Researcher: A tyrosine on a helix, with other aromatic rings nearby, marks this site on an alcohol dehydrogenase from Actinomycetota. The binder is a nanobody, numbered sequentially along its chain.

The target sequence is MRSDQRLCTRNGCREEARVALTFQYANSVIWVDHLSDERRPQVYEFCEIHWNRFAPPTGWTLEDRRRTVVLPFVHRLAG

The starting nanobody is EVQLVESGGGLVQAGGSLRLSCVASGIISEDGLLAWYRQPPGNERDWVATIDAGGLHYADSVKGRFTVSRDNAKNTLYLQMNSLEPEDTATYYCWDFFDMIWGQGTLVTVSS

The two are predicted to dock like this:
Amino acid sequence: MRSDQRLCTRNGCREEARVALTFQYANSVIWVDHLSDERRPQVYEFCEIHWNRFAPPTGWTLEDRRRTVVLPFVHRLAG
Amino acid sequence: EVQLVESGGGLVQAGGSLRLSCVASGIISEDGLLAWYRQPPGNERDWVATIDAGGLHYADSVKGRFTVSRDNAKNTLYLQMNSLEPEDTATYYCWDFFDMIWGQGTLVTVSS
């Protein structure tokens, strides 16, 4: 049953983790990813509530990598 | 209400040292991800140092001279600045990534 206990990083939060954040401080970028199979110390995992409220500092970029290029039409063709 | 208050800035001679403090208040500051930034006169804020769950992180320009540390019992982030150079002159700010707030800043002036 322990695999069901992947909780949000925020202290005291008991919501399920949904989104992985990795902070690239020198470049002012936050990578946003799906949860990986392995938890890593440098990766913060937010629930939907905390993710929805999160905003980066002015001048920072959220790089949402959850939208990995998926080529839905690679198989389509003939063409 | 969450607030960040920086202190420890001042005038120091080149080669000298200062220790900055950033005290966080509020319910969720204990788990905050805190960083030091600085804004040199006439320039944008630049990242200096962070402690996160993965370890200690420093900008290249301060590696070996600055040490970031954290006292969770006091909700305080520290920046020990050694071997200070005139180019370190800036207003130093504390930033909380999770509460999305800046401190008011503390001025460090390094004279030659």

Modeller: That tyrosine is the target's Tyr25, and its neighbours include Phe23, Tyr44 and Phe46. All structures and binding outcomes here are computed, with nothing measured. Mutations are always in the nanobody, and each design is compared with the current lead, initially the starting sequence.

Researcher: Take glycine 54 to alanine with phenylalanine 98 to valine. Gly54, in CDR2, grazes target Pro41 and Gln42; Phe98, in CDR3, rests against target Arg10, Phe23, Tyr44 and Phe46. Is that positive, negative or neutral for affinity?

Modeller: Negative, by prediction. No reliable binding arrangement emerges. Valine may be too short for that aromatic patch, though either mutation could be responsible.

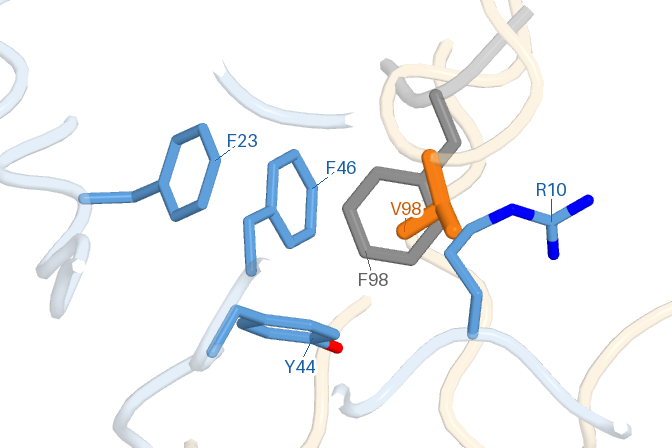
Phenylalanine 98 to valine beside target Arg10, Phe23, Tyr44 and Phe46, with the old side chain gray, the new one orange and the target blue. Here and below, any dashes link polar atoms that lie close in one sampled model; some don't hold up in repeat predictions, and the text doesn't count them.

Researcher: Next come leucine 33 to valine and phenylalanine 98 to glutamine. Leu33, in CDR1, shares target Phe23 and Tyr44 with Phe98. Does the nanobody attach better?

Modeller: No, it is predicted to attach less well, and its placement is uncertain. Both mutations remove nonpolar surface facing the same rings, a plausible cost.

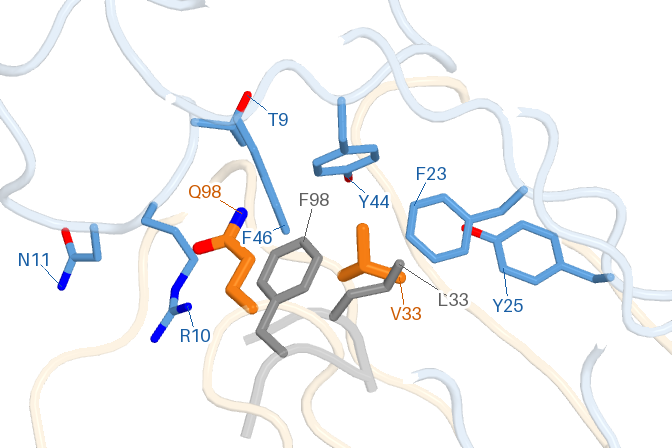
Leucine 33 to valine and phenylalanine 98 to glutamine near target Phe23, Tyr44 and Phe46.

Researcher: Should leucine 33 to isoleucine with tryptophan 95 to tyrosine be avoided? Leu33 meets those two rings, and Trp95, in CDR3, lies against target Pro57.

Modeller: No, the pair boosts predicted binding and becomes the current lead. Ile33 keeps both rings and adds target Tyr25, while Tyr95 retains the proline. The nanobody's Asp31 and Ala53 also gain contacts with target Tyr44. Isoleucine's branching may fit better, but the credit is shared.

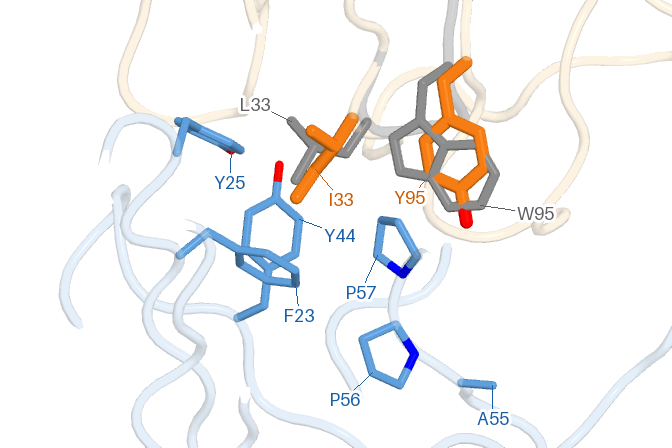
Leucine 33 to isoleucine and tryptophan 95 to tyrosine with target Phe23, Tyr25, Tyr44 and Pro57.

Researcher: Rate aspartate 52 to glutamate with phenylalanine 98 to glutamine. Asp52, in CDR2, hydrogen-bonds to target Tyr25 and lies against it. Phe98 now reaches target Phe54 as well.

Modeller: Strongly negative, most likely, with no dependable modelled complex. The longer acid may overshoot the tyrosine, while glutamine replaces a large nonpolar ring with a polar amide.

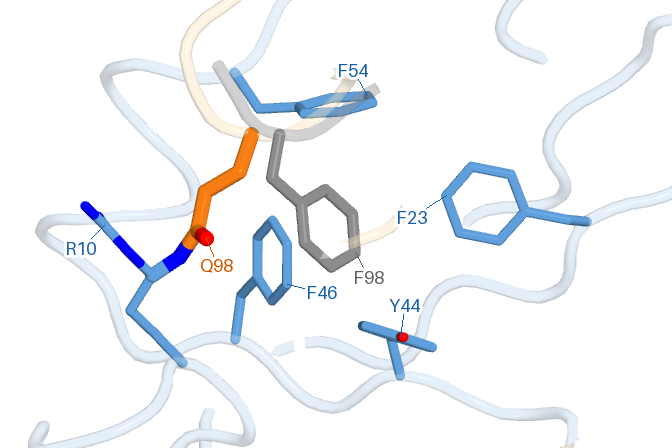
Phenylalanine 98 to glutamine among target Arg10, Phe23, Tyr44, Phe46 and Phe54.

Researcher: Is attachment better after aspartate 52 to asparagine and tyrosine 95 to valine? The old residues hold target Tyr25 and Pro57, respectively.

Modeller: No, it is predicted to be far weaker, and the nanobody finds no convincing position. Asparagine keeps the size but loses the charge, and valine lacks a flat face for proline. Either could matter.

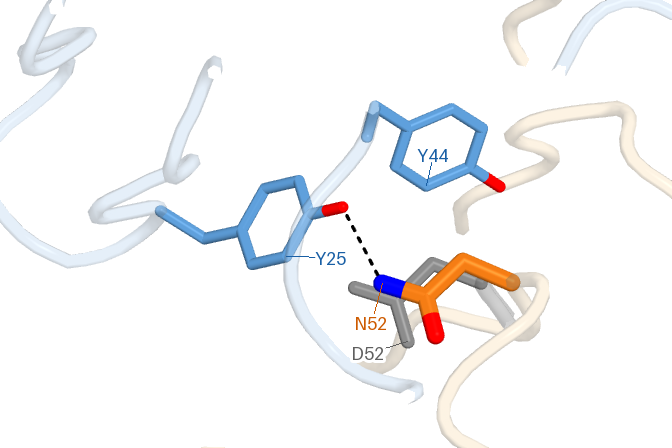
Aspartate 52 to asparagine near target Tyr25 and Tyr44.

Researcher: Should we avoid aspartate 52 to serine with phenylalanine 97 to leucine? Asp52 bonds to target Tyr25, and Phe97, in CDR3, touches target Phe23, Tyr25, Pro57 and Trp60.

Modeller: Yes, predicted binding drops sharply. Ser52 touches only target Tyr44, and Leu97 keeps just Phe23 and Pro57. The nanobody's Met100 also loses target Phe54. Both mutated positions release Tyr25, which probably explains much of the loss.

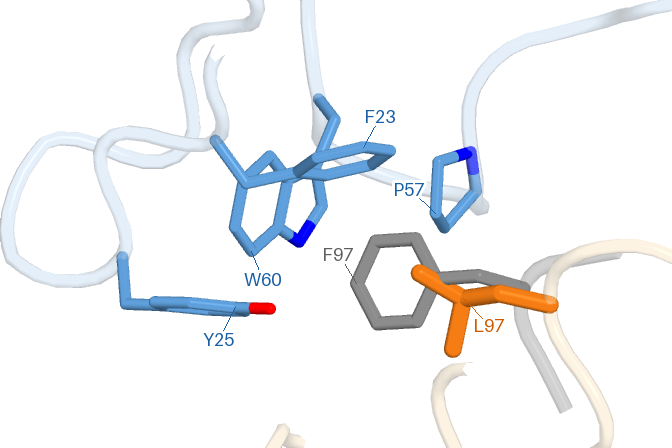
Phenylalanine 97 to leucine among target Phe23, Tyr25, Pro57 and Trp60.

Researcher: How do glycine 54 to alanine and tyrosine 95 to aspartate rate? Gly54 skims target Pro41 and Gln42, and Tyr95 covers target Pro57.

Modeller: Strongly negative in the prediction. Ala54 meets target Gln42, but Asp95 has no stable partner. The nanobody shifts, gaining contacts elsewhere while its Ile33 leaves target Phe23 and Tyr25. A small charged group is probably a poor substitute for a ring against proline.

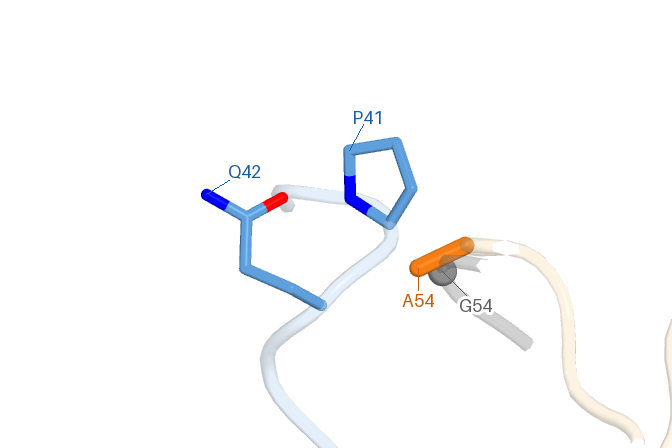
Glycine 54 to alanine beside target Pro41 and Gln42.

Researcher: Does serine 29 to glutamate with phenylalanine 98 to valine improve attachment? Ser29, in CDR1, only brushes target Asn11; Phe98 spans target Arg10 and the aromatic patch.

Modeller: No, the modelled attachment is weaker. Glu29 hydrogen-bonds to target Asn11, but Val98 keeps only Arg10 and Tyr44, losing the target's Phe23, Phe46 and Phe54. That lost packing seems to outweigh the new bond.

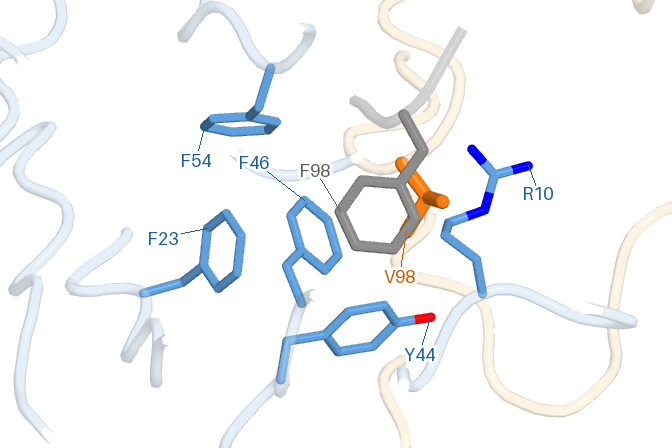
Phenylalanine 98 to valine with target Arg10, Phe23, Tyr44, Phe46 and Phe54.

Researcher: Are isoleucine 33 to threonine and phenylalanine 98 to leucine worth avoiding? Ile33 touches target Phe23, Tyr25 and Tyr44, and Phe98 occupies the adjoining patch.

Modeller: As a pair, yes: predicted binding falls steeply. Thr33 keeps its neighbours and adds hydrogen bonds to target Tyr44. Leu98 retains target Tyr44 and Phe46 and bonds to Arg10 through its own backbone. However, the nanobody's Ala53 loses target Tyr44. Burying a hydroxyl among rings may be costly, but the contacts hardly explain so large a drop.

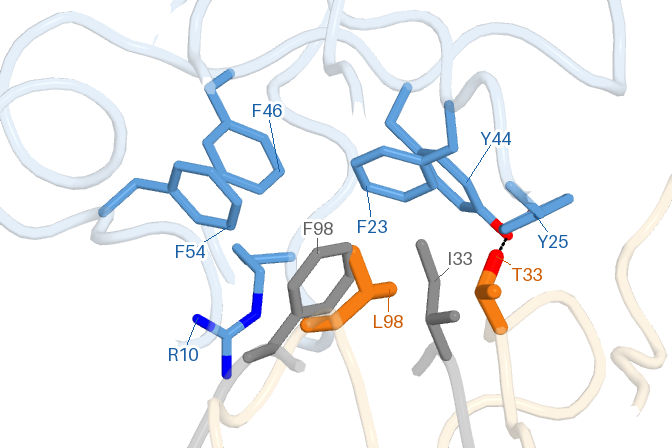
Isoleucine 33 to threonine and phenylalanine 98 to leucine near target Phe23, Tyr25, Tyr44 and Phe46.

Researcher: Rate aspartate 31 to asparagine with histidine 57 to leucine. Asp31, in CDR1, makes a salt bridge with target Arg10 and hydrogen bonds to the Arg10 and Asn11 backbone and to Tyr44. His57, in CDR2, leans on target Tyr25.

Modeller: Positive, by prediction, so this becomes the current lead. Asn31 gives up the salt bridge, bonds to the backbone of target Thr9 and keeps its own backbone bond to Tyr44. Leu57 stays on target Tyr25, while the nanobody's Phe98 loses target Phe23. Leucine may suit the tyrosine ring better than polar histidine, though neither mutation is isolated.

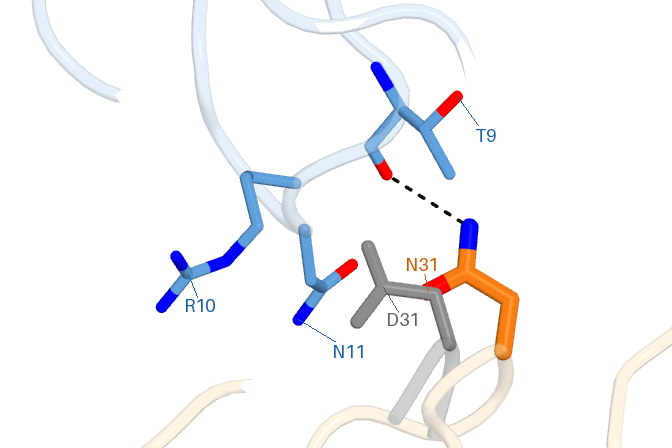
Aspartate 31 to asparagine beside target Thr9, Arg10 and Asn11.

Researcher: Does it attach better with serine 29 to tyrosine and phenylalanine 98 to asparagine? Ser29 grazes target Asn11, and Phe98 now touches target Arg10, Tyr44 and Phe46.

Modeller: No, far less well according to the prediction, which gives no trustworthy arrangement. Asparagine is short and polar for that patch, and tyrosine might crowd the target's loop.

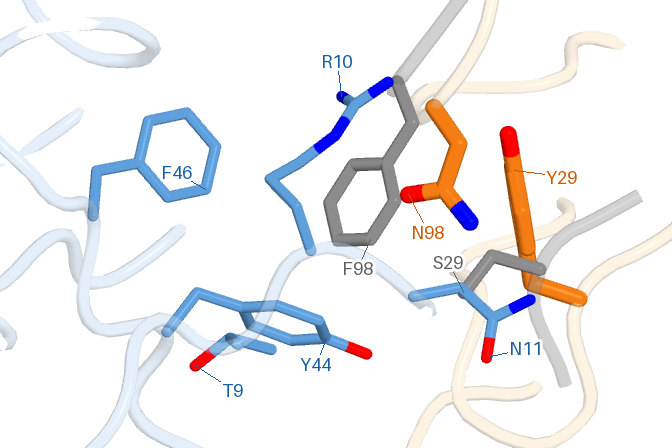
Serine 29 to tyrosine and phenylalanine 98 to asparagine near target Arg10, Asn11, Tyr44 and Phe46.

Researcher: Should glycine 54 to glutamate with aspartate 99 to asparagine be avoided? Gly54 lightly meets target Pro41 and Gln42, while Asp99, in CDR3, has no consistent partner.

Modeller: Yes, predicted binding drops. Glu54 rests on target Gln42 and Asn99 brushes target Arg10, but the nanobody's Asp52 and Ala53 stop packing against target Tyr44. A side chain at 54 may disturb CDR2, or losing a negative charge near the arginine may hurt.

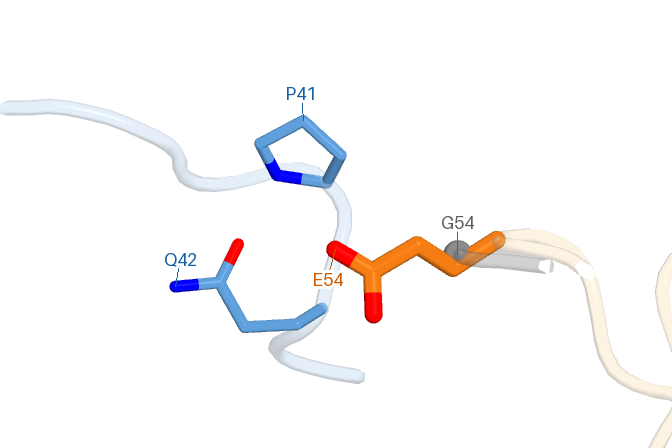
Glycine 54 to glutamate beside target Pro41 and Gln42.

Researcher: What is the rating for asparagine 31 to isoleucine with aspartate 52 to proline? Asn31 bonds to target Thr9 and Tyr44; Asp52 bonds to target Tyr25 and touches Tyr44.

Modeller: Strongly negative for predicted affinity. The nanobody repositions, with Ile31 against target Gln42 and Tyr44 and its backbone bonded to Tyr25. Pro52 touches that tyrosine without a hydrogen bond, and the nanobody's Trp47 and Thr50 leave it. The lost polar side chains may have helped set the orientation.

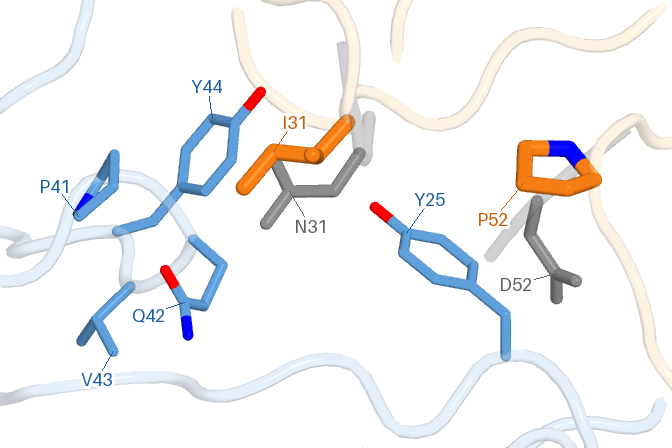
Asparagine 31 to isoleucine and aspartate 52 to proline near target Tyr25, Gln42 and Tyr44, with the old binder laid onto the new pose.

Researcher: Is attachment better with threonine 50 to serine and tyrosine 95 to proline? Thr50, in CDR2, sits against target Tyr25, and Tyr95 against target Pro57.

Modeller: No, it is expected to be much poorer, with no clear placement. Serine drops a methyl group beside the tyrosine; proline removes an aromatic face and may distort the base of CDR3.

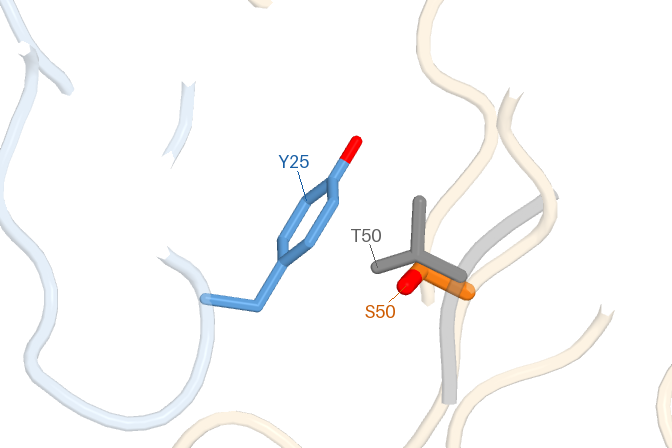
Threonine 50 to serine next to target Tyr25.

Researcher: Should we steer clear of asparagine 31 to glycine with phenylalanine 98 to glutamine? Asn31 holds target Thr9 and Tyr44; Phe98 meets target Arg10, Tyr44 and Phe46.

Modeller: Yes, computed binding falls heavily. Gly31 only grazes target Tyr44, Gln98 keeps only target Arg10, and the nanobody's Asp52 stops packing against target Tyr25. Loosening the hold on these rings from both loops is the likely cost.

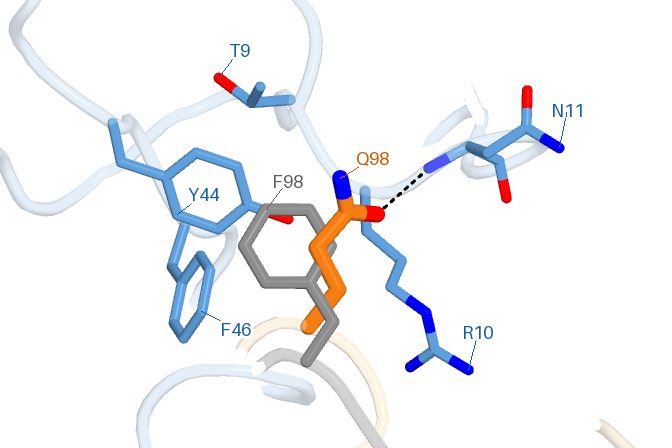
Phenylalanine 98 to glutamine near target Arg10, Tyr44 and Phe46.

Researcher: Rate aspartate 52 to phenylalanine with phenylalanine 97 to tyrosine. Both old residues touch target Tyr25, with Asp52 also reaching Tyr44, and Phe97 reaching Phe23, Pro57 and Trp60.

Modeller: Strongly negative, most likely; the model offers no credible complex. A ring at 52 cannot supply aspartate's hydrogen bond, and the added hydroxyl at 97 may fit poorly among largely nonpolar neighbours.

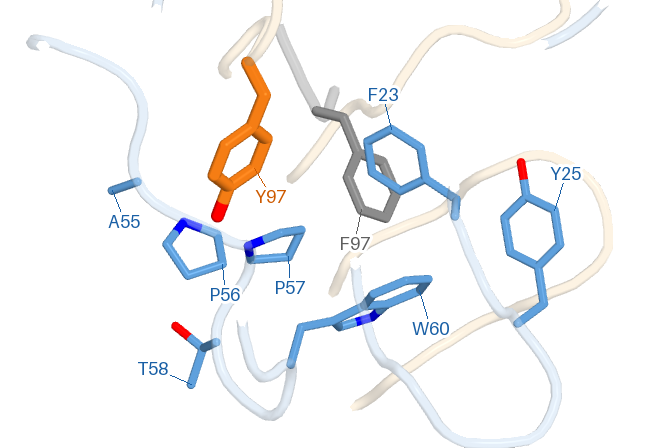
Phenylalanine 97 to tyrosine among target Phe23, Tyr25, Pro57 and Trp60.

Researcher: And with aspartate 52 to glycine alongside phenylalanine 97 to tyrosine, changing those same contacts, does it attach better?

Modeller: No, predicted attachment is again far weaker and the placement unresolved. Bulk at 52 therefore cannot explain both designs. The missing aspartate, the extra hydroxyl or both could.

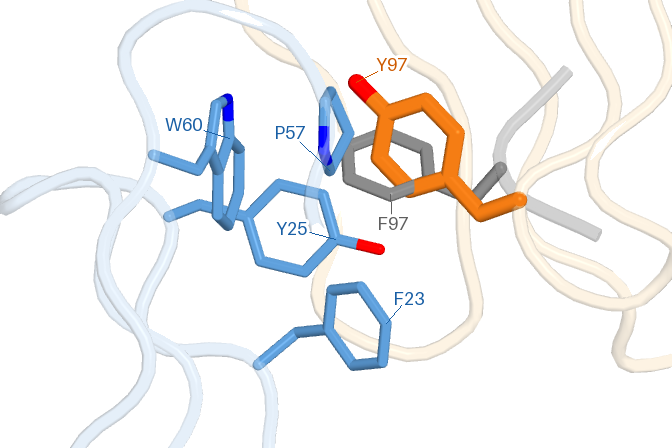
Phenylalanine 97 to tyrosine beside target Phe23, Tyr25, Pro57 and Trp60.

Researcher: Should serine 29 to glutamate with phenylalanine 98 to leucine be avoided? Ser29 skims target Asn11, and Phe98 lies against target Arg10, Tyr44 and Phe46.

Modeller: No, it raises predicted binding and becomes the current lead. Glu29 bonds to the backbone of target Asn11 and forms a salt bridge with Arg10, as does the nanobody's Asp99. Leu98 keeps target Arg10 and Phe46, while the nanobody's Asn31 loses its bond to target Thr9. Charge pairing probably helps, and leucine reaches the phenylalanine that valine misses. Both mutations also appear in weaker designs, so context seems to matter.

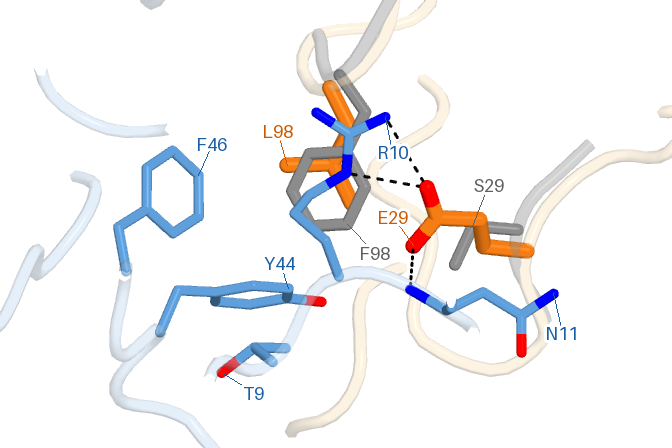
Serine 29 to glutamate and phenylalanine 98 to leucine near target Arg10, Asn11, Tyr44 and Phe46.

Researcher: Which design is best overall?

Modeller: That one, with a confidently modelled interface and far better predicted binding than the start. It carries Glu29, Asn31, Ile33, Leu57, Tyr95 and Leu98.

Its sequence is EVQLVESGGGLVQAGGSLRLSCVASGIIEENGILAWYRQPPGNERDWVATIDAGGLLYADSVKGRFTVSRDNAKNTLYLQMNSLEPEDTATYYCYDFLDMIWGQGTLVTVSS

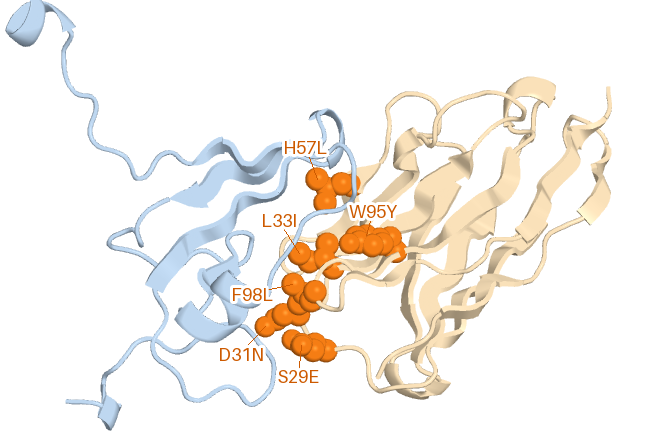
The whole final complex, with the target pale blue, the nanobody pale orange and side chains that differ from the start as orange spheres.

Researcher: What does this target want from a binder?

Modeller: The predictions favor surrounding target Tyr25 with the nanobody's Ile33, Trp47, Thr50, Leu57 and Phe97, with Asp52 supplying a hydrogen bond. They favor backbone bonds from nanobody residues 31 and 53 to target Tyr44, an aromatic ring at 95 against target Pro57, and phenylalanine at 97 reaching target Phe23 and Trp60. Position 98 suits a sizeable nonpolar side chain against target Phe46, Met100 covers target Phe54 and Ala55, and acids at 29 and 99 complement target Arg10.

They disfavor replacing Asp52, Phe97 or Gly54, putting valine or threonine at 33, losing the ring at 95, and using valine or an amide at 98. Because the mutations all come in pairs, each preference remains an inference.